Designing a minibinder against a Phenylobacterium helix-turn-helix protein

This site posed a problem of mixed chemistry: a binder had to fit a largely helical surface where several arginines lie among nonpolar side chains and a short loop. The target was a helix-turn-helix domain-containing protein from Phenylobacterium sp., possibly just one domain of it, and the binder had 83 residues. All structures and binding effects here came from computation, and none was measured.

Target sequence: MQRSVRPEAAQVPSAADAAVTALQTEIWRLVRARFEAQRESRGLTQAALAAQLGVPRTQVCVWLREPGRMTVKAAARLLIAMGAELRCQVEERPVDGIKP

Starting binder: GAPPGESPEEQAARLERVARELQAKAAELAEKKRQLAALEASGSVSPEELAKRKQKFGSAEFEFRDKVAEYRNEVKQLRERLQ

Predicted complex (target, then binder):
């Protein structure tokens, strides 16, 4: 059987899964960076942000702690509360060895 | 949050205790950072394990900075109470 499974190959995420993770991480990184900037500039805390949004502090904590927990809706709400907004562009993915 | 009905004098005393706790936590985090640097230099743990430890430390540091911001805001609020 040519289909013998190696553990490393079976554990490799698909290109789509990797793209999802990368996008989630990038959105999370941007929101967290804005929060850190607001902490530096005006002393913003997770509790104050949570109060502004009408959610528990623990919800804001979960959103900011790690990538993958923040929906697009949550990211937008957090950014608007921090006086910012997310602007996105769709770019063509490079095709290996074809596009400069 | 502050206890309900807390006097400015009681708040000041509590904030002095919080300040000492934050100073102790800062020293603890500084020591953990040095320990992480030593582990990285020694190569005694896998890169995956090192990354997990660095992420855990980064989360602790992020929460510490949030507590420092809360403390600073409360000191400002106390100052306004005393005007």
């Amino acid at each position: 059987m040519q289909r013998s499974v190696r553990p490393e190959a079976a554990q490799v995420p698909s290109a789509a899964d990797a793209a999802v993770t990368a996008l989630q991480t990038e959105i999370w990184r941007l929101v967290r960076a804005r929060f850190e900037a607001q902490r530096e500039s005006r002393g913003l805390t997770q509790a104050a942000l949570a109060a502004q949004l009408g959610v528990p502090r623990t919800q804001v904590c979960v959103w900011l702690r790690e990538p993958g927990r923040m929906t697009v809706k949550a990211a937008a709400r957090l950014l608007i509360a921090m006086g910012a907004e997310l602007r996105c562009q769709v770019e063509e993915r490079p095709v290996d060895g074809i596009k400069p | 949050g502050a206890p309900p009905g807390e006097s400015p004098e009681e708040q000041a005393a509590r904030l002095e205790r919080v300040a000492r706790e934050l100073q102790a936590k800062a020293a603890e985090l500084a020591e953990k950072k040095r320990q992480l640097a030593a582990l990285e230099a020694s190569g005694s743990v896998s890169p995956e394990e090192l990354a997990k430890r660095k992420q855990k430390f980064g989360s602790a540091e992020f929460e510490f900075r949030d507590k420092v911001a809360e403390y600073r805001n409360e000191v400002k609020q106390l100052r306004e109470r005393l005007q």

The starting binder engaged the target through its second helix, using Phe62, Glu63, Arg65, Asp66, Glu70 and Asn73. Each round mutated the best binder so far, called the parent sequence. Mutations always refer to the binder.

In round 1, the Phe62Leu/Glu70Asp variant was predicted to be a much weaker binder than the parent sequence. Phe62 had rested against target Arg32, Phe35, Glu36 and Leu64, and Glu70 against target Thr45. The variant could not be placed reliably on the target, and either shortened side chain could have been responsible.

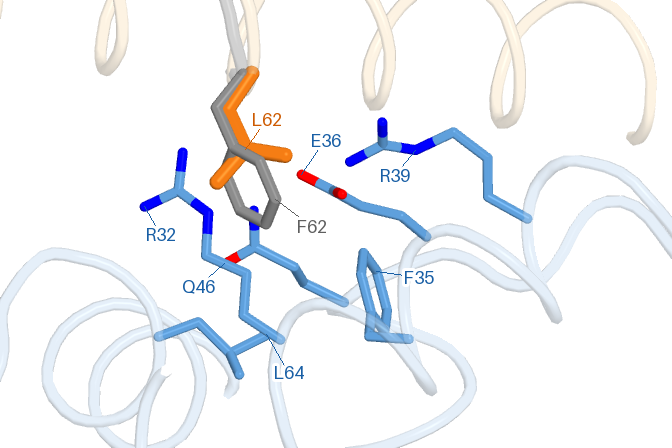
Phe62Leu overlaid on the earlier pose near target Arg32, Phe35, Glu36 and Leu64, with the old side chain gray, the new one orange and target residues blue. The close-ups each come from a single predicted structure, whose polar contacts are dashed; the text goes by what most predictions agree on, which may be fewer bonds.

In round 2, Glu63Asn strongly disfavored predicted binding. Glu63 had made a hydrogen bond to target Gln46 and a salt bridge with target Arg57. Asparagine is shorter and uncharged, which may explain why no dependable binding mode emerged.

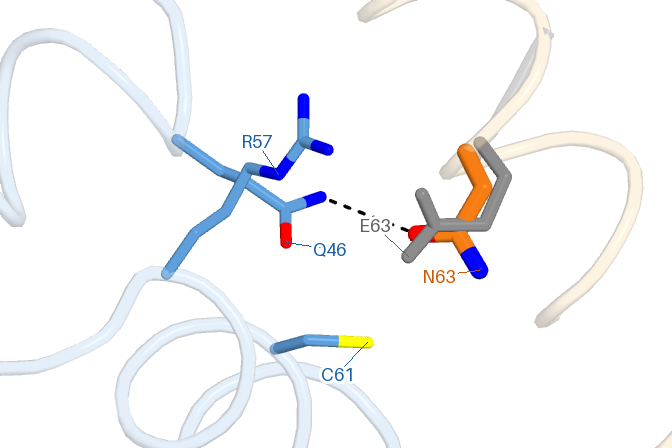
Glu63Asn with target Gln46, Arg57 and Cys61.

Round 3 introduced Arg65Lys, and the result was an improvement in predicted binding. Both side chains lay against target Arg39, and both put a positive charge near it, so the contacts did not explain the gain. This variant became the parent sequence.

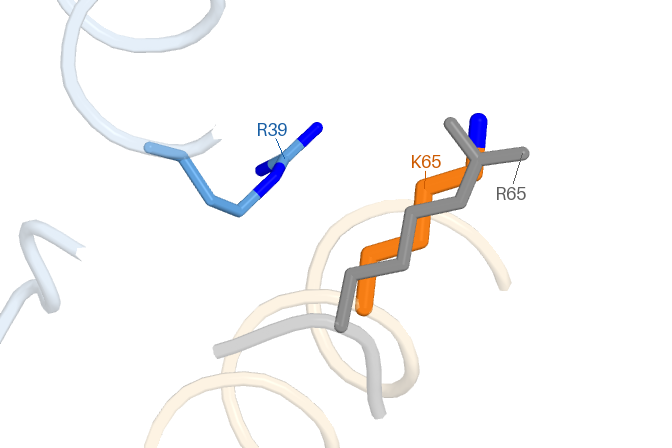
Arg65Lys with target Arg39.

Round 4 assessed Ala69Ser, whose computed binding was weaker than that of the parent sequence. Alanine had sat against target Arg39, whereas serine only grazed that residue and target Gly43, Leu44 and Thr45. The hydroxyl may have added polarity without finding a partner.

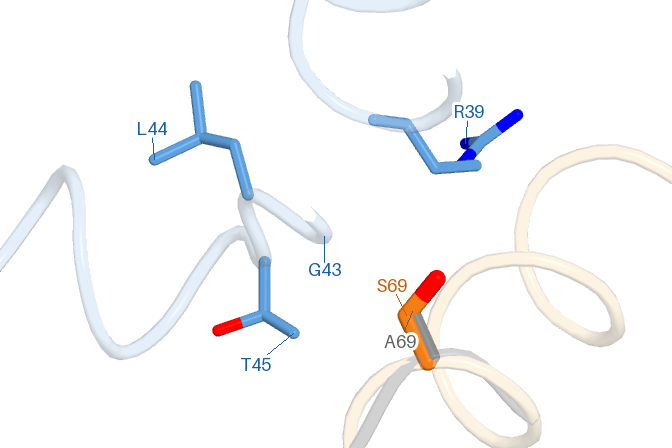
Ala69Ser with target Arg39, Gly43, Leu44 and Thr45.

In round 5, Phe62Tyr gave a far weaker binder in the model, with no trustworthy placement on the target. Tyrosine adds only a hydroxyl, so the patch around target Phe35 and Leu64 probably could not accommodate the extra bulk or polarity.

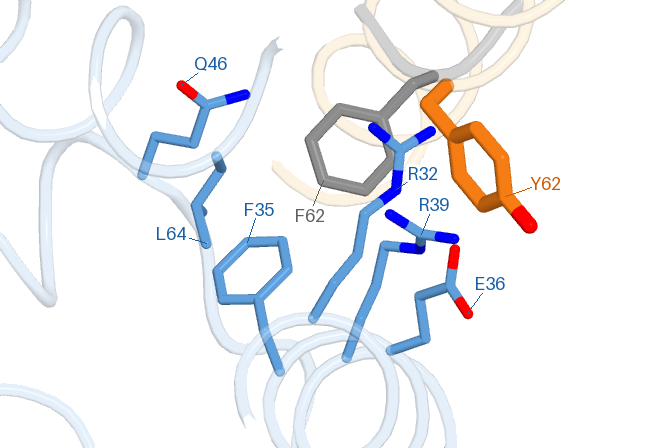
Phe62Tyr overlaid on the earlier pose near target Arg32, Phe35, Glu36 and Leu64.

In round 6, Gly43Trp/Gln55Lys had a roughly neutral influence on predicted binding. Binder position 43, in a loop, made no lasting target contact before or after. Gln55 had brushed target Arg65, Glu66 and Pro67, and Lys55 formed a salt bridge with that glutamate, perhaps too exposed to add much. Neither mutation was kept.

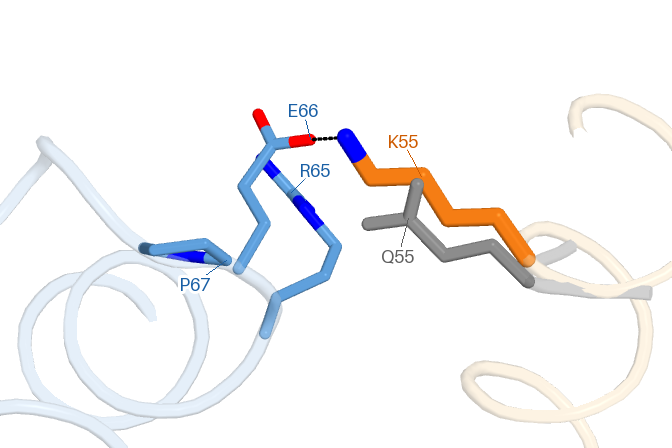
Gln55Lys with target Arg65, Glu66 and Pro67.

Round 7 brought in Gly43Asn/Glu63Arg, and predicted binding declined steeply. The variant had no reliable bound arrangement. Binder Gly43 had made no stable contact, so the likelier cause was Arg63, which put a positive charge where glutamate had paired with target Arg57.

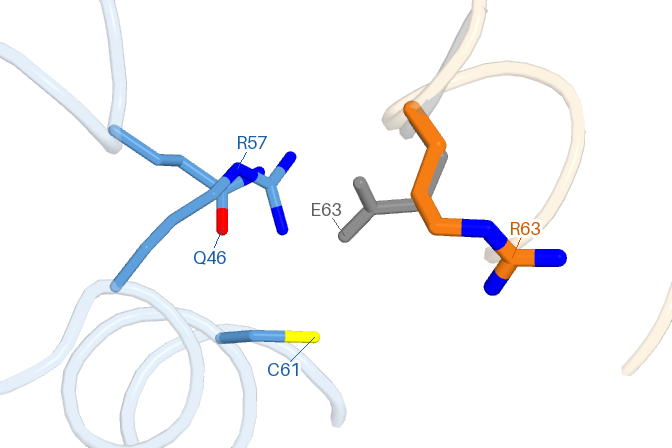
Glu63Arg overlaid on the earlier pose near target Gln46, Arg57 and Cys61.

Round 8 examined Phe62Ala, and its modelled binding fell far below that of the parent sequence. No credible complex emerged. A methyl group presumably could not cover the surface that the ring had spanned, from target Arg32 to Leu64.

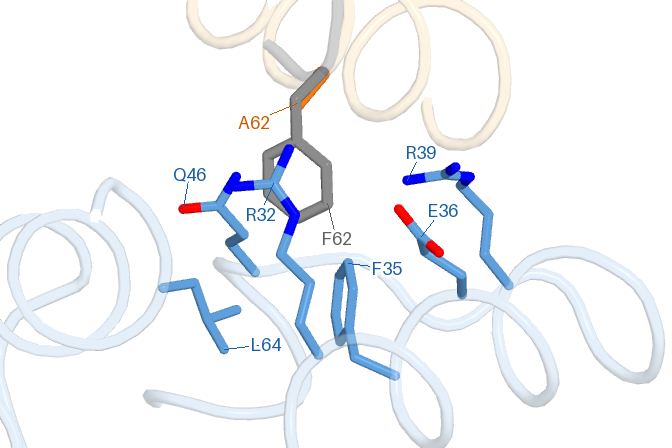
Phe62Ala overlaid on the earlier pose near target Arg32, Phe35, Glu36 and Leu64.

In round 9, the Glu70Ala variant was expected to bind much more weakly, and its placement was uncertain. Glu70 had only leaned on target Thr45, which hardly explained so large a loss. Its negative charge may also have suited the arginine-rich surface.

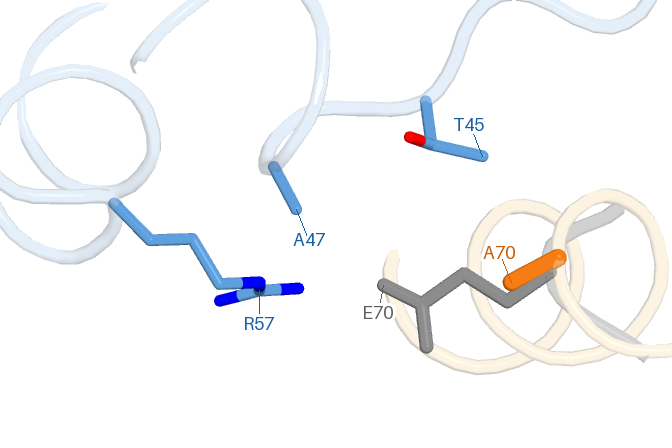
Glu70Ala overlaid on the earlier pose near target Thr45, Ala47 and Arg57.

In round 10, Glu49Gln/Phe62Met heavily disfavored computed binding and left the binding mode unresolved. Binder Glu49 had no persistent target contact, so suspicion fell on position 62. Methionine is nonpolar but flexible, and probably a poor substitute for a flat ring beside target Phe35.

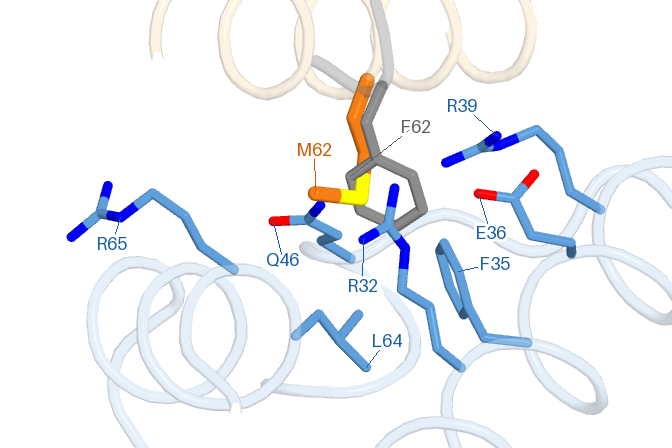
Phe62Met with target Arg32, Phe35, Glu36, Arg39 and Leu64.

Round 11 introduced Ser59Trp/Ala60Leu, and predicted binding improved. Ser59 had just skimmed target Arg65, whereas Trp59 nestled against target Arg32, Cys61, Leu64 and Arg65. An indole ring suits both nonpolar side chains and the long stems of arginines. Binder position 60 made no sustained contact either way, so tryptophan was the likelier source of the gain, though it was never tested alone. Both mutations joined Lys65 in the parent sequence.

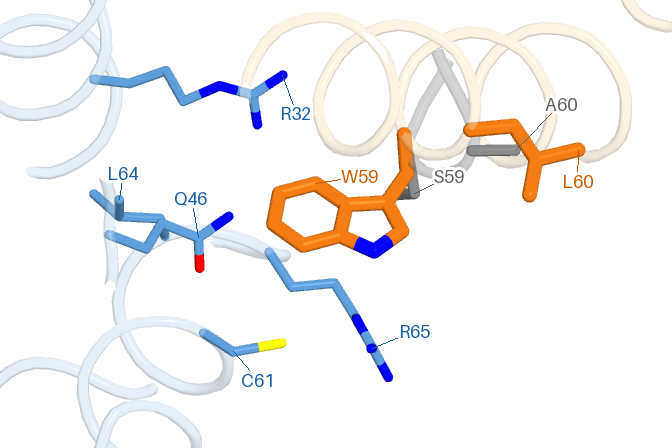
Ser59Trp/Ala60Leu with target Arg32, Gln46, Cys61, Leu64 and Arg65.

Round 12 assessed Glu63His, whose predicted binding was far weaker than that of the parent sequence. Histidine kept neither the hydrogen bond to target Gln46 nor the salt bridge with target Arg57, and binder Trp59 lost contact with target Leu64. Binder Glu70 picked up a salt bridge with that arginine, which evidently did not compensate.

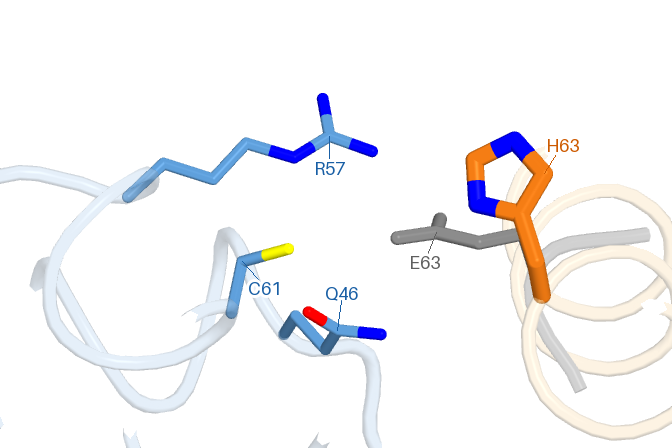
Glu63His with target Gln46, Arg57 and Cys61.

In round 13, Asp66Pro made a much poorer binder in the model, without a dependable fit. Asp66 had lain against target Thr45 and Gln46, hydrogen-bonded to the Gln46 backbone and formed a salt bridge with target Arg57. Proline removes the carboxylate and tends to disrupt helices, and either effect could have mattered.

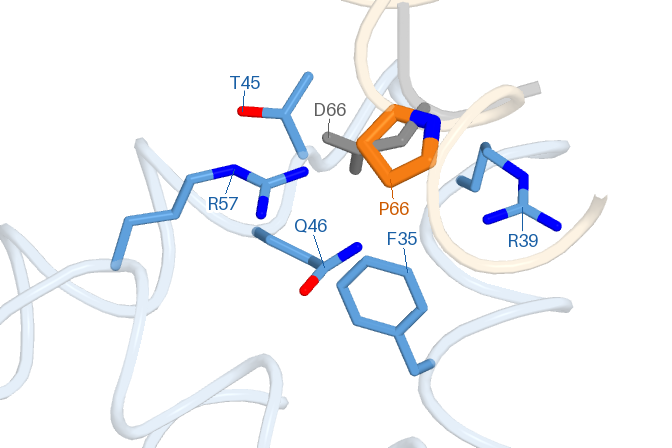
Asp66Pro overlaid on the earlier pose near target Thr45, Gln46 and Arg57.

In round 14, Lys65Asp/Ala69Leu sharply disfavored predicted binding, and the variant could not be positioned with confidence. Lys65 had rested on target Arg39, while in this parent sequence Ala69 lightly touched target Arg39, Gly43, Leu44 and Thr45. Aspartate may have been too short, or leucine too bulky.

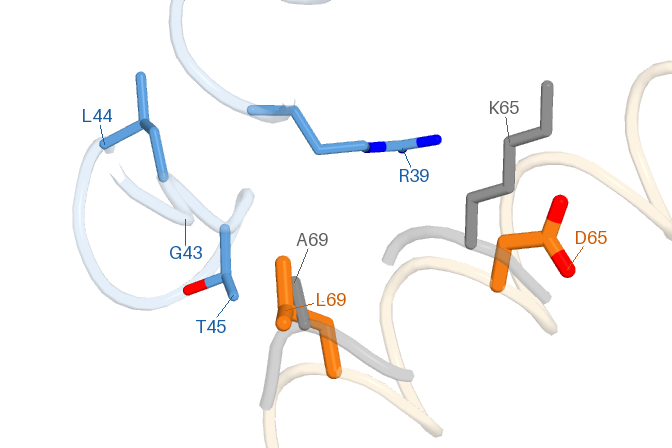
Lys65Asp/Ala69Leu with target Arg39, Gly43, Leu44 and Thr45.

Round 15 introduced Phe62Leu/Ala69Leu, and a large decline in computed binding followed, with no convincing bound structure. The variant gave up the Phe62 ring, which by then also reached target Arg39, and may have crowded the target loop beside binder position 69. The two effects could not be separated.

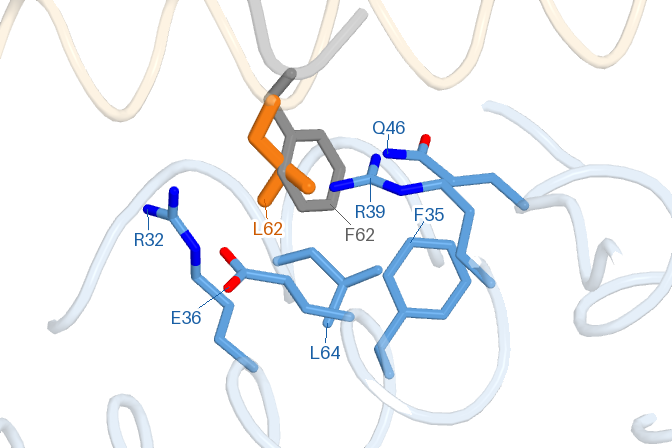
Phe62Leu with target Arg32, Phe35, Glu36, Arg39 and Leu64.

Round 16 examined Lys65Val, whose expected binding was much weaker than that of the parent sequence. Valine still lay against target Arg39, so the contacts did not account for the drop. Its short, branched side chain favors helices less than lysine does, which may have contributed.

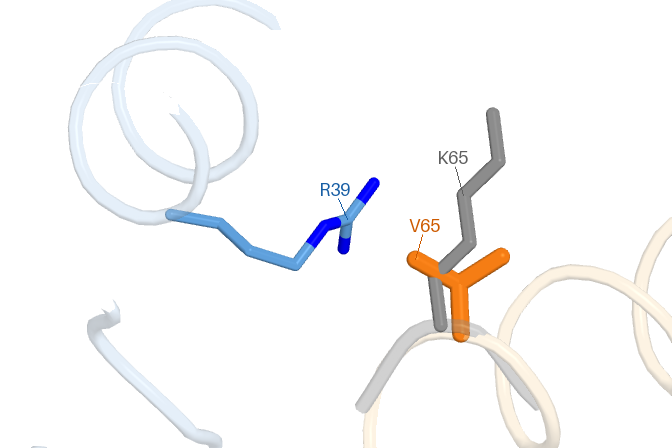
Lys65Val with target Arg39.

In round 17, the Lys65Glu variant was predicted to be a weaker binder. Glutamate stayed against target Arg39 but formed no salt bridge, despite the opposite charge. With several acidic residues already nearby on the binder helix, another may have been unwelcome.

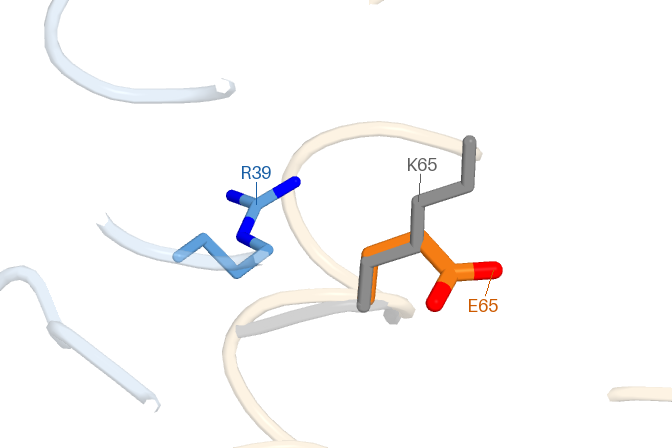
Lys65Glu with target Arg39.

In round 18, Lys65Arg had an essentially neutral influence on modelled binding, and lysine was retained. Both long, basic side chains rested on target Arg39. Because this reversed round 3 without an evident cost, the advantage of lysine may have depended on the surrounding sequence.

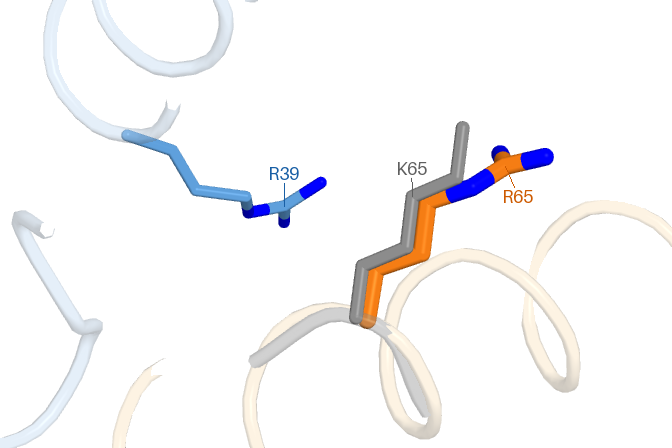
Lys65Arg with target Arg39.

The best design overall came from round 11 and carried Ser59Trp/Ala60Leu/Arg65Lys. It was predicted to bind far better than the starting binder, through a confidently modelled interface.

Final binder: GAPPGESPEEQAARLERVARELQAKAAELAEKKRQLAALEASGSVSPEELAKRKQKFGWLEFEFKDKVAEYRNEVKQLRERLQ

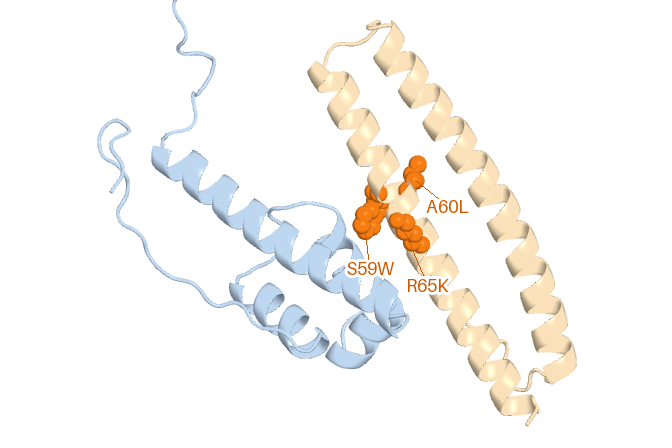
The whole final complex, with the target pale blue, the binder pale orange and side chains that differ from the start shown as orange spheres.

For this target, the predictions favored a helix with aromatic and acidic residues along one face. Binder position 62 called for phenylalanine against target Arg32, Phe35, Glu36, Arg39 and Leu64. Tyrosine and alanine fared badly there, as did paired mutations containing leucine or methionine. Tryptophan at binder position 59, introduced with Leu60, extended the contact to target Cys61 and Arg65. Binder Glu63 and Asp66 supplied carboxylates for target Arg57 and hydrogen bonds to target Gln46, while Glu70 met target Thr45 and Asn73 bonded to the backbone of target Gly43, though Asn73 was never varied.

Beside target Arg39, the predictions favored lysine or arginine at binder position 65, despite the like charge, and alanine at position 69. They argued against removing the acids at binder positions 63 and 70, placing proline at 66, putting valine or glutamate at 65, or using serine, and possibly leucine, at 69.